The target is Endonuclease V.

Target sequence: MTRINLVPPEELSRQHLVAEYRELPRIFALVRAAQGKGLKPANLKAPTTYVLGRGHMLFFYDKCMFLLRRQQSLIREMRRRGYDPKFDYPNDLIVGLEQHWLGDYEPTNEARALNRARIKERS

Starting minibinder sequence: NELEKEINILESIYFTLFRIQLGLFRIAEYLNKSDPESGIFKKIIKIIYKIIEIIGKILNPLIERLDEVDSKL

In silico complex, binder last:
């Protein structure tokens, strides 16, 4: 199951960092599919807060600018660690997406705490 | 080093298929913008999204295998 973390990438283990880096672009594919069906954010029954499990991905559908910045930061941390990531074209992820998907998001301390607890549980 | 070679190959396939999905999406959106009411374009777009979906199903086991091999490093 795909997970988007909220903690800074430098807090992630190698395994968690690389896994998120590979999986995060998949959310954009889901958003593209929704756009192809004519869906809008108003048509989604997305959670209003960051959640684990059901709705985790839907929560992010209209936060694609946050996701883009997150992907950039993951790539930056991978380079700092010397991993040489093959996917280095994250700006392409938003090409063709309608404006209503390109929102931002500022994680709350509560959301980060939920994410840290999940990361510890999966360590 | 065999695990690193497998990761390198699988990751290349994974991101290549992902780029193909992205290119197909751009084509579909171009057609839709050009003539939203074209019956022919609507059929082509439907086929494109079917191919995108099939690629997505191939990507699922690839990422699972990548995570598995990576955990062994």

All structures and changes in binding described here are computed, not measured.

## Candidate 1

Following R19E+L73W, predicted binding is reduced relative to the starting design, which serves as the first reference. Binder E19 still rests against target Y89 and adds a hydrogen bond to it, while W73, like the leucine, only grazes target R14. Elsewhere, binder N8 and E11 lose their polar links to target K86, which may outweigh the new bond.

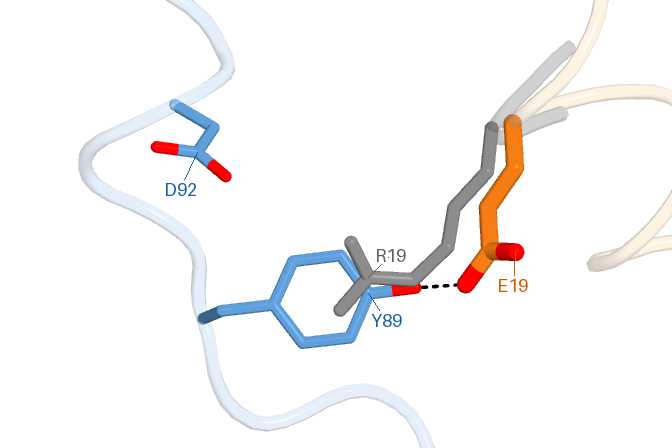
R19E near target Y89 and D92, with the old side chain in gray, the new one in orange and target residues in blue. Here and below, any dashes link polar atoms that lie close in one sampled model; the text follows the consensus of the predictions, so the two can differ.

## Candidate 2

The I7V+N8H+E11A+D67S change seems to hurt modelled binding severely. Binder E11 and D67 both form salt bridges with target R22 in the reference, and neither replacement can. The links from binder positions 8 and 11 to target K86 also disappear, while position 7 stays marginal. Stripping both acidic partners from that arginine is a plausible cause.

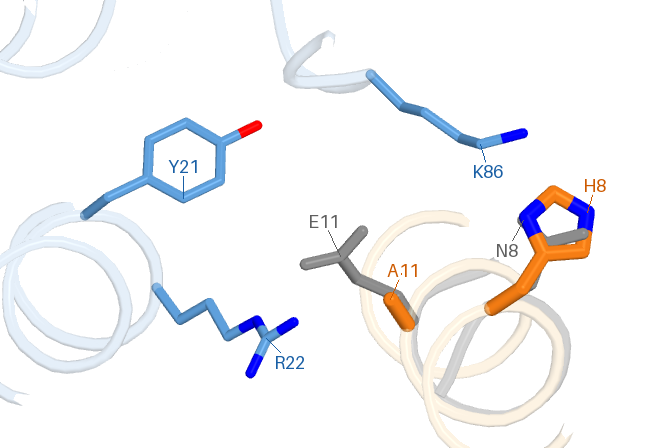
E11A and N8H with target Y21, R22 and K86.

## Candidate 3

Here L22I+F25Y sharply lowers predicted binding. Binder L22 lies against target R32 and D92, whereas the β-branched isoleucine finds no stable contact. Binder Y25 retains target R32 but loses G96 and L97. Poorer packing along this part of the first helix probably contributes, although the two substitutions cannot be separated.

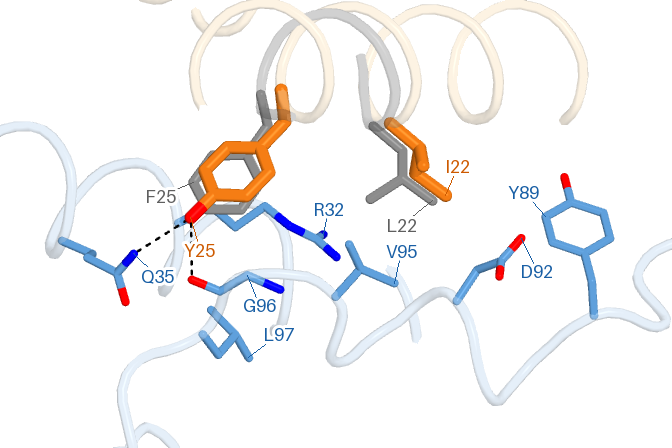
F25Y and L22I with target R32, D92, G96, L97 and neighbours.

## Candidate 4

Following Y14W+F25D, computed binding is greatly reduced. Binder position 14 trades a hydrogen bond to the target R22 backbone for packing against Y21 and R22. Binder D25 gains a salt bridge with target R32 but leaves G96 and L97. The new interactions apparently do not repay the lost hydrogen bond and nonpolar contact.

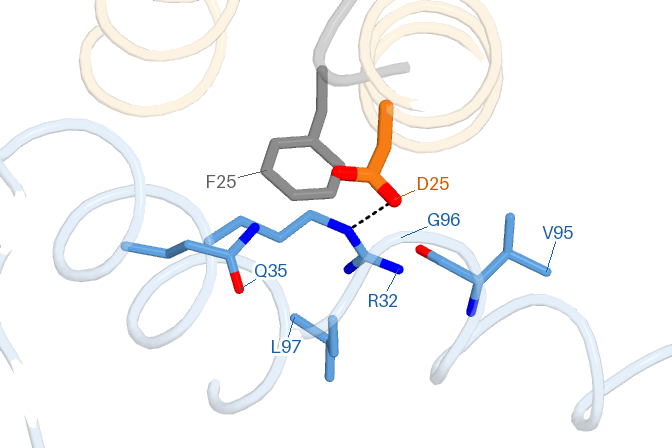
F25D with target R32, Q35, V95, G96 and L97.

## Candidate 5

The E11R+R19Y+R26Y+L59Y change is predicted to hurt binding badly. No reliable complex emerges, so the new contacts are unknown. In the reference, binder E11 pairs with target R22 and K86, and binder R26 with target D92. An arginine at position 11 could turn attraction into repulsion.

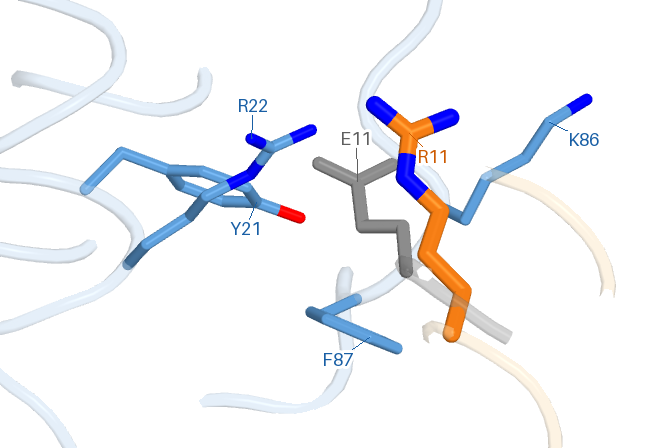
E11R with target Y21, R22, K86 and F87.

## Candidate 6

Here Q21A+Y49H lowers expected binding. Binder A21 loses the glutamine's faint contact with target A29, and binder H49 only brushes target G36, against which the tyrosine packs. Several contacts elsewhere also lapse, suggesting that smaller side chains here loosen the overall fit.

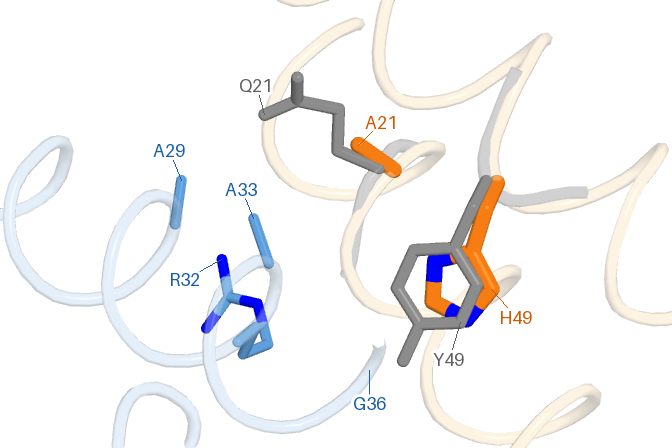
Y49H and Q21A with target A29, R32, A33 and G36.

## Candidate 7

Following E11D+D67E, predicted binding is essentially unaltered. The shorter binder D11 keeps the salt bridge to target R22 but not to K86. Binder E67 loses its bridge to target R22 and remains near the like-charged target E23. The lost bridges thus appear dispensable, and the starting design remains the reference.

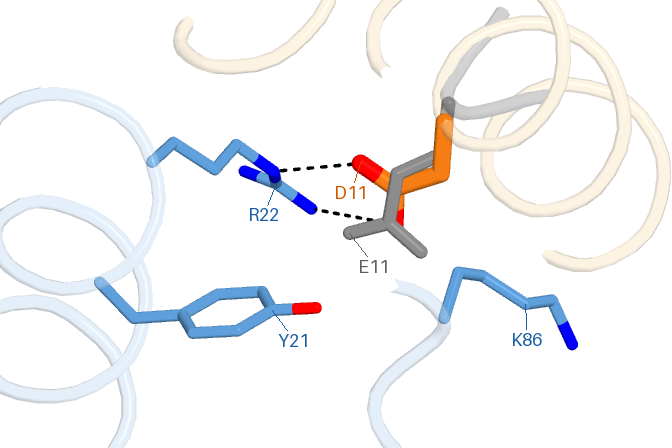
E11D with target Y21, R22 and K86.

## Candidate 8

The K5E+F25I+R26F+S71K change seems to help modelled binding, and this candidate becomes the reference. Binder K71 packs against target Q15, which the serine scarcely reaches. Binder I25 keeps target R32 and exchanges G96 and L97 for A29. Binder F26 gives up the arginine's salt bridge to target D92 and, like binder E5, has no persistent contact.

Elsewhere, binder Y14 and F18 gain packing against target R22 and R26, respectively. Closer seating of these rings may contribute, but no single substitution can be credited.

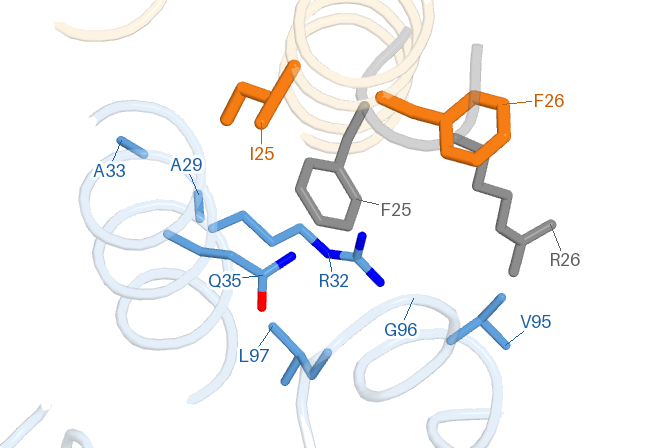
F25I and R26F with target A29, R32, V95 and neighbours.

## Candidate 9

Here L22K+N60A lowers predicted binding far below the new reference. Binder position 22 swaps nonpolar contact with target A29 for a salt bridge to D92. Binder A60 cannot keep the asparagine's hydrogen bond to target R26, and the backbone of binder G56 loses its bond to the same arginine. The new charge pair seems a poor exchange for these interactions.

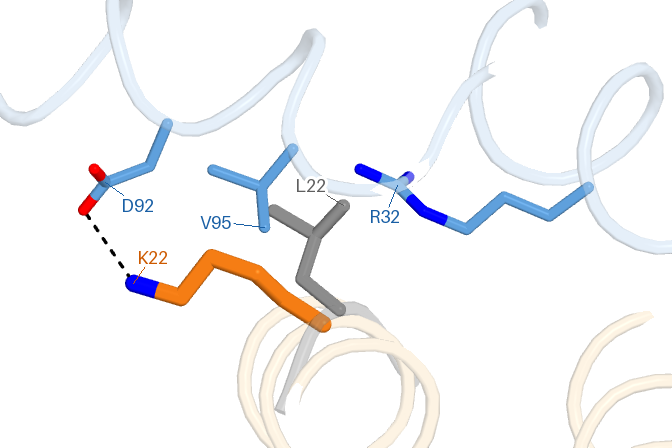
L22K with target R32, D92 and V95, the old binder superimposed on the new pose.

## Candidate 10

Following Y14V+L66P+D70M+L73R, computed binding is much reduced, and the binder cannot be placed with confidence. In the reference, binder Y14, L66 and D70 all engage target R22, while D70 and L73 engage target R14. Proline probably distorts the second helix, and methionine removes a charge that complements both arginines.

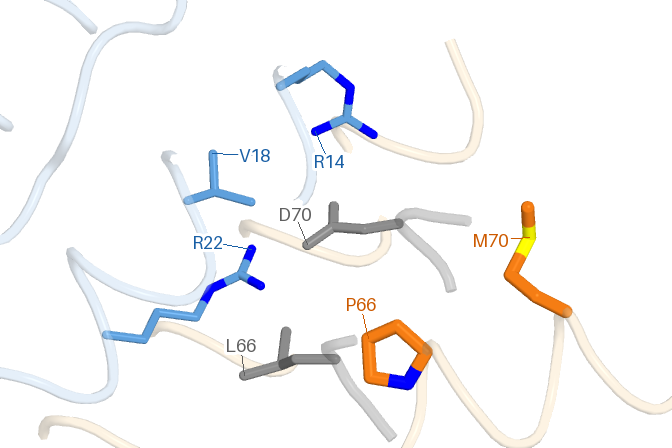
D70M and L66P with target R14, V18 and R22, the variant superimposed on the earlier design's pose.

## Candidate 11

The I63K+L66Y change is expected to hurt binding greatly. In the reference, binder I63 lies against target R22 and E23, and binder L66 against target R22. A charged residue and a bulky ring may fit poorly where compact aliphatic groups sit, but the candidate's geometry is too uncertain to confirm this.

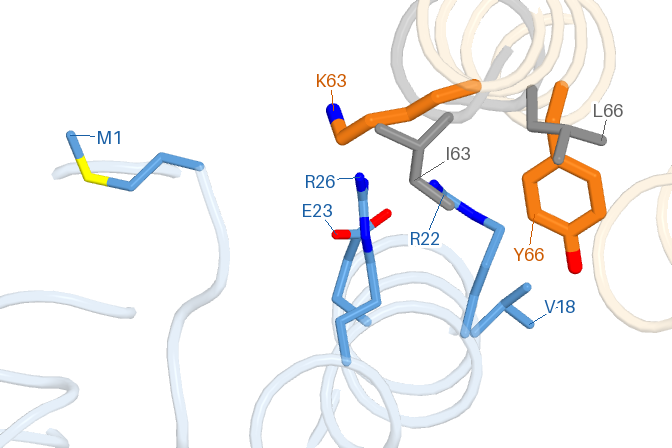
I63K and L66Y with target V18, R22, E23 and neighbours.

## Candidate 12

Here E11Q+Y14H+F18M+E29M steeply lowers predicted binding and leaves no dependable pose. The substitutions neutralize binder E11, a salt-bridge partner of target R22, and replace binder Y14 and F18, which together cover target R22, P25, R26 and L93. Lost charge or lost aromatic surface could be responsible; binder E29 makes only glancing contacts in the reference.

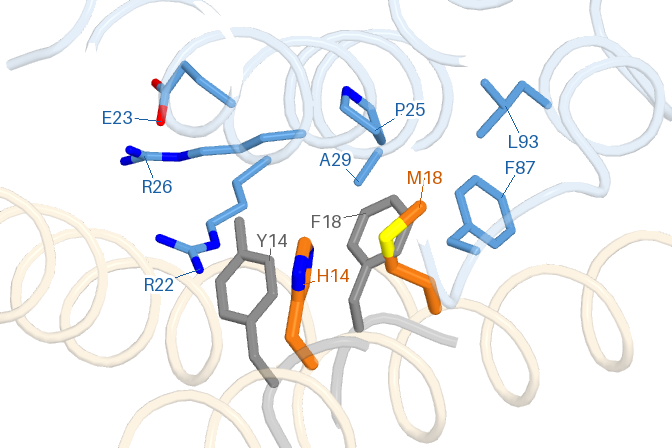
F18M and Y14H with target R22, P25, R26, L93 and neighbours.

## Candidate 13

Following I7K+D67Q, modelled binding is about the same, and the reference is retained. Binder position 7 remains peripheral. Binder Q67 forfeits the salt bridge to target R22 but contacts target M1 and hydrogen-bonds to target E23. Relief of the repulsion between the two acids may balance the lost bridge.

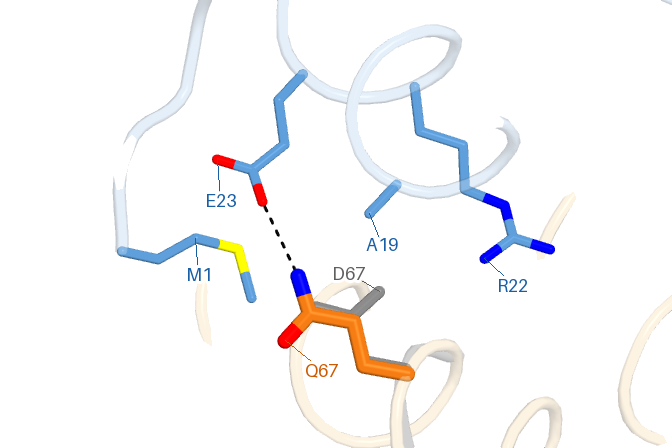
D67Q with target M1, A19, R22 and E23.

## Candidate 14

The F15Y+I63Y change seems to hurt predicted binding severely, with no trustworthy arrangement of the complex. In the reference, binder F15 nestles among target Y21, R22 and F87, and binder I63 meets target R22 and E23. The added hydroxyl at position 15 may be costly to bury, and a ring at 63 may crowd the interface.

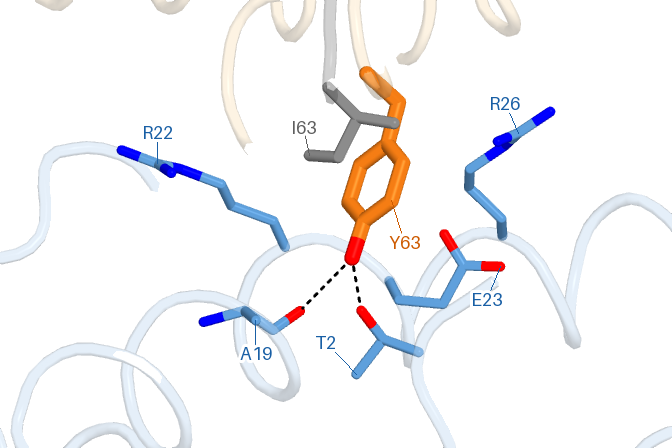
I63Y with target T2, A19, R22, E23 and R26.

## Candidate 15

Here F15Y+L22I+S34M+E37D greatly lowers computed binding. Binder Y15 keeps target F87 but loses Y21 and R22. Binder I22 still meets target A29, and binder positions 34 and 37 have no lasting contact before or after. The contacts implicate F15Y, although L22I also features in an earlier large loss and neither is tested alone.

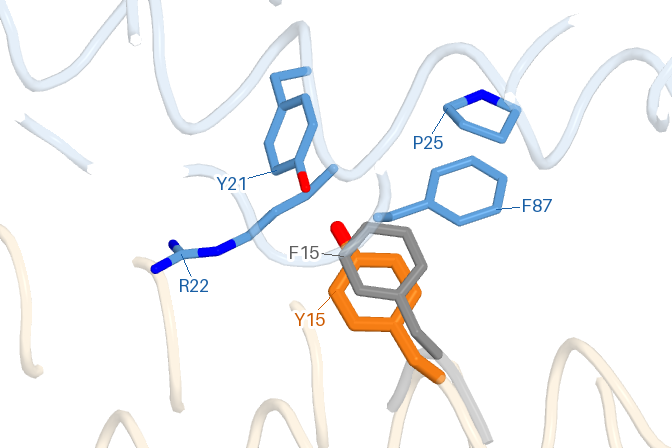
F15Y with target Y21, R22, P25 and F87.

## Candidate 16

Following Y14G+F15L+R19S+I25V, expected binding is strongly reduced, and the binder's placement is unresolved. Every substitution shrinks an interface side chain: binder Y14, F15 and R19 together cover target Y21, R22, R26 and F87, and binder I25 meets target A29 and R32. Lost packing is the likely cost, and glycine may also destabilize the helix.

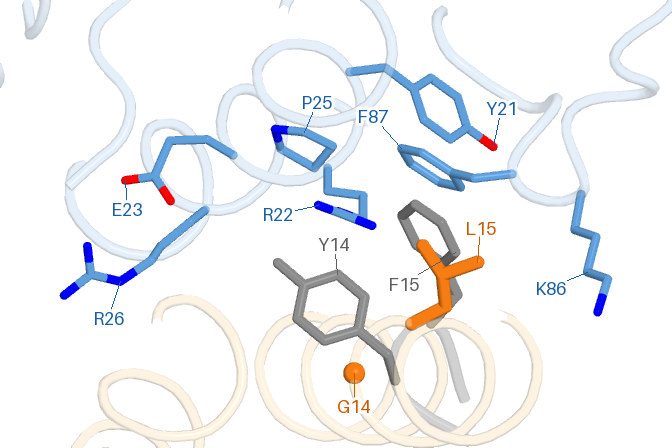
F15L and Y14G with target Y21, R22, R26, F87 and neighbours.

## Candidate 17

The E6K+I25F change seems to help predicted binding, and both substitutions are carried forward. The restored binder F25 keeps the isoleucine's contacts with target A29 and R32 and extends to A33. Nearby, binder L22 shifts from target A29 to R32 and D92, and binder F26 gains target V95. Binder position 6 has no stable contact with either side chain, so the larger ring is the likelier contributor, though it is not isolated.

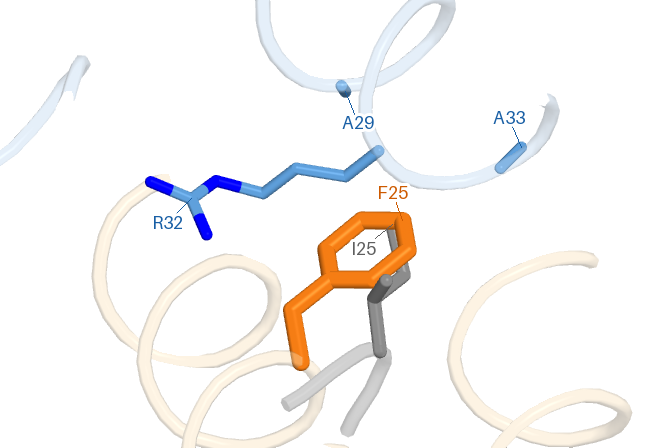
I25F with target A29, R32 and A33.

## Final design and target preferences

Candidate 17 is the best design overall. It differs from the start by K5E+E6K+R26F+S71K, its predicted binding is far better, and its interface is modelled with confidence.

Final sequence: NELEEKINILESIYFTLFRIQLGLFFIAEYLNKSDPESGIFKKIIKIIYKIIEIIGKILNPLIERLDEVDKKL

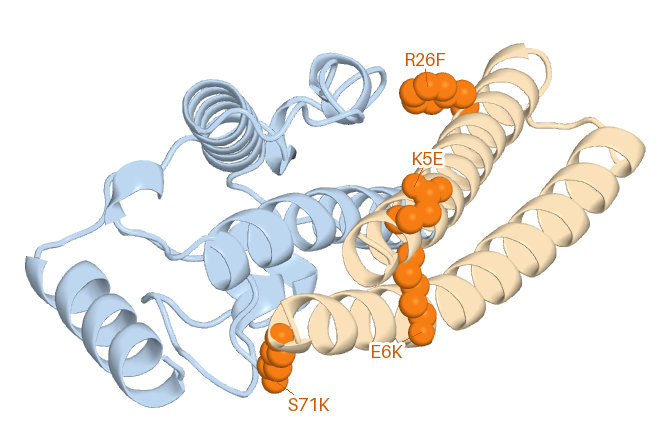
The whole final complex, with the target in pale blue, the binder in pale orange and side chains that differ from the start as orange spheres.

The predictions favor an aromatic, largely nonpolar face on the binder's first helix, although grouped substitutions make each positional preference an inference. Binder Y14 hydrogen-bonds to the target R22 backbone, F15 fits against target Y21, R22 and F87, and F18 covers target P25, R26, F87 and L93. Binder L22, F25 and F26 gather around target R32, with isoleucine also workable at position 25.

Around target R22 and R14, the predictions favor acids at binder positions 11 and 70, supported by aliphatic I63, L66 and L73. They also favor keeping binder N60 as a hydrogen-bond partner for target R26, and a long side chain at 71 that reaches target Q15. Binder position 67 appears to accept aspartate, glutamate or glutamine, and polar links to the target K86 side chain seem optional.

Changes to avoid, judging from the disfavored combinations, are loss of the acid at binder position 11 or 70, replacement of Y14, F15 or F18, isoleucine or lysine at 22, polar residues at 25, lysine or tyrosine at 63, and proline or tyrosine at 66. New salt bridges do not improve predicted binding where they come at the expense of existing packing and hydrogen bonds.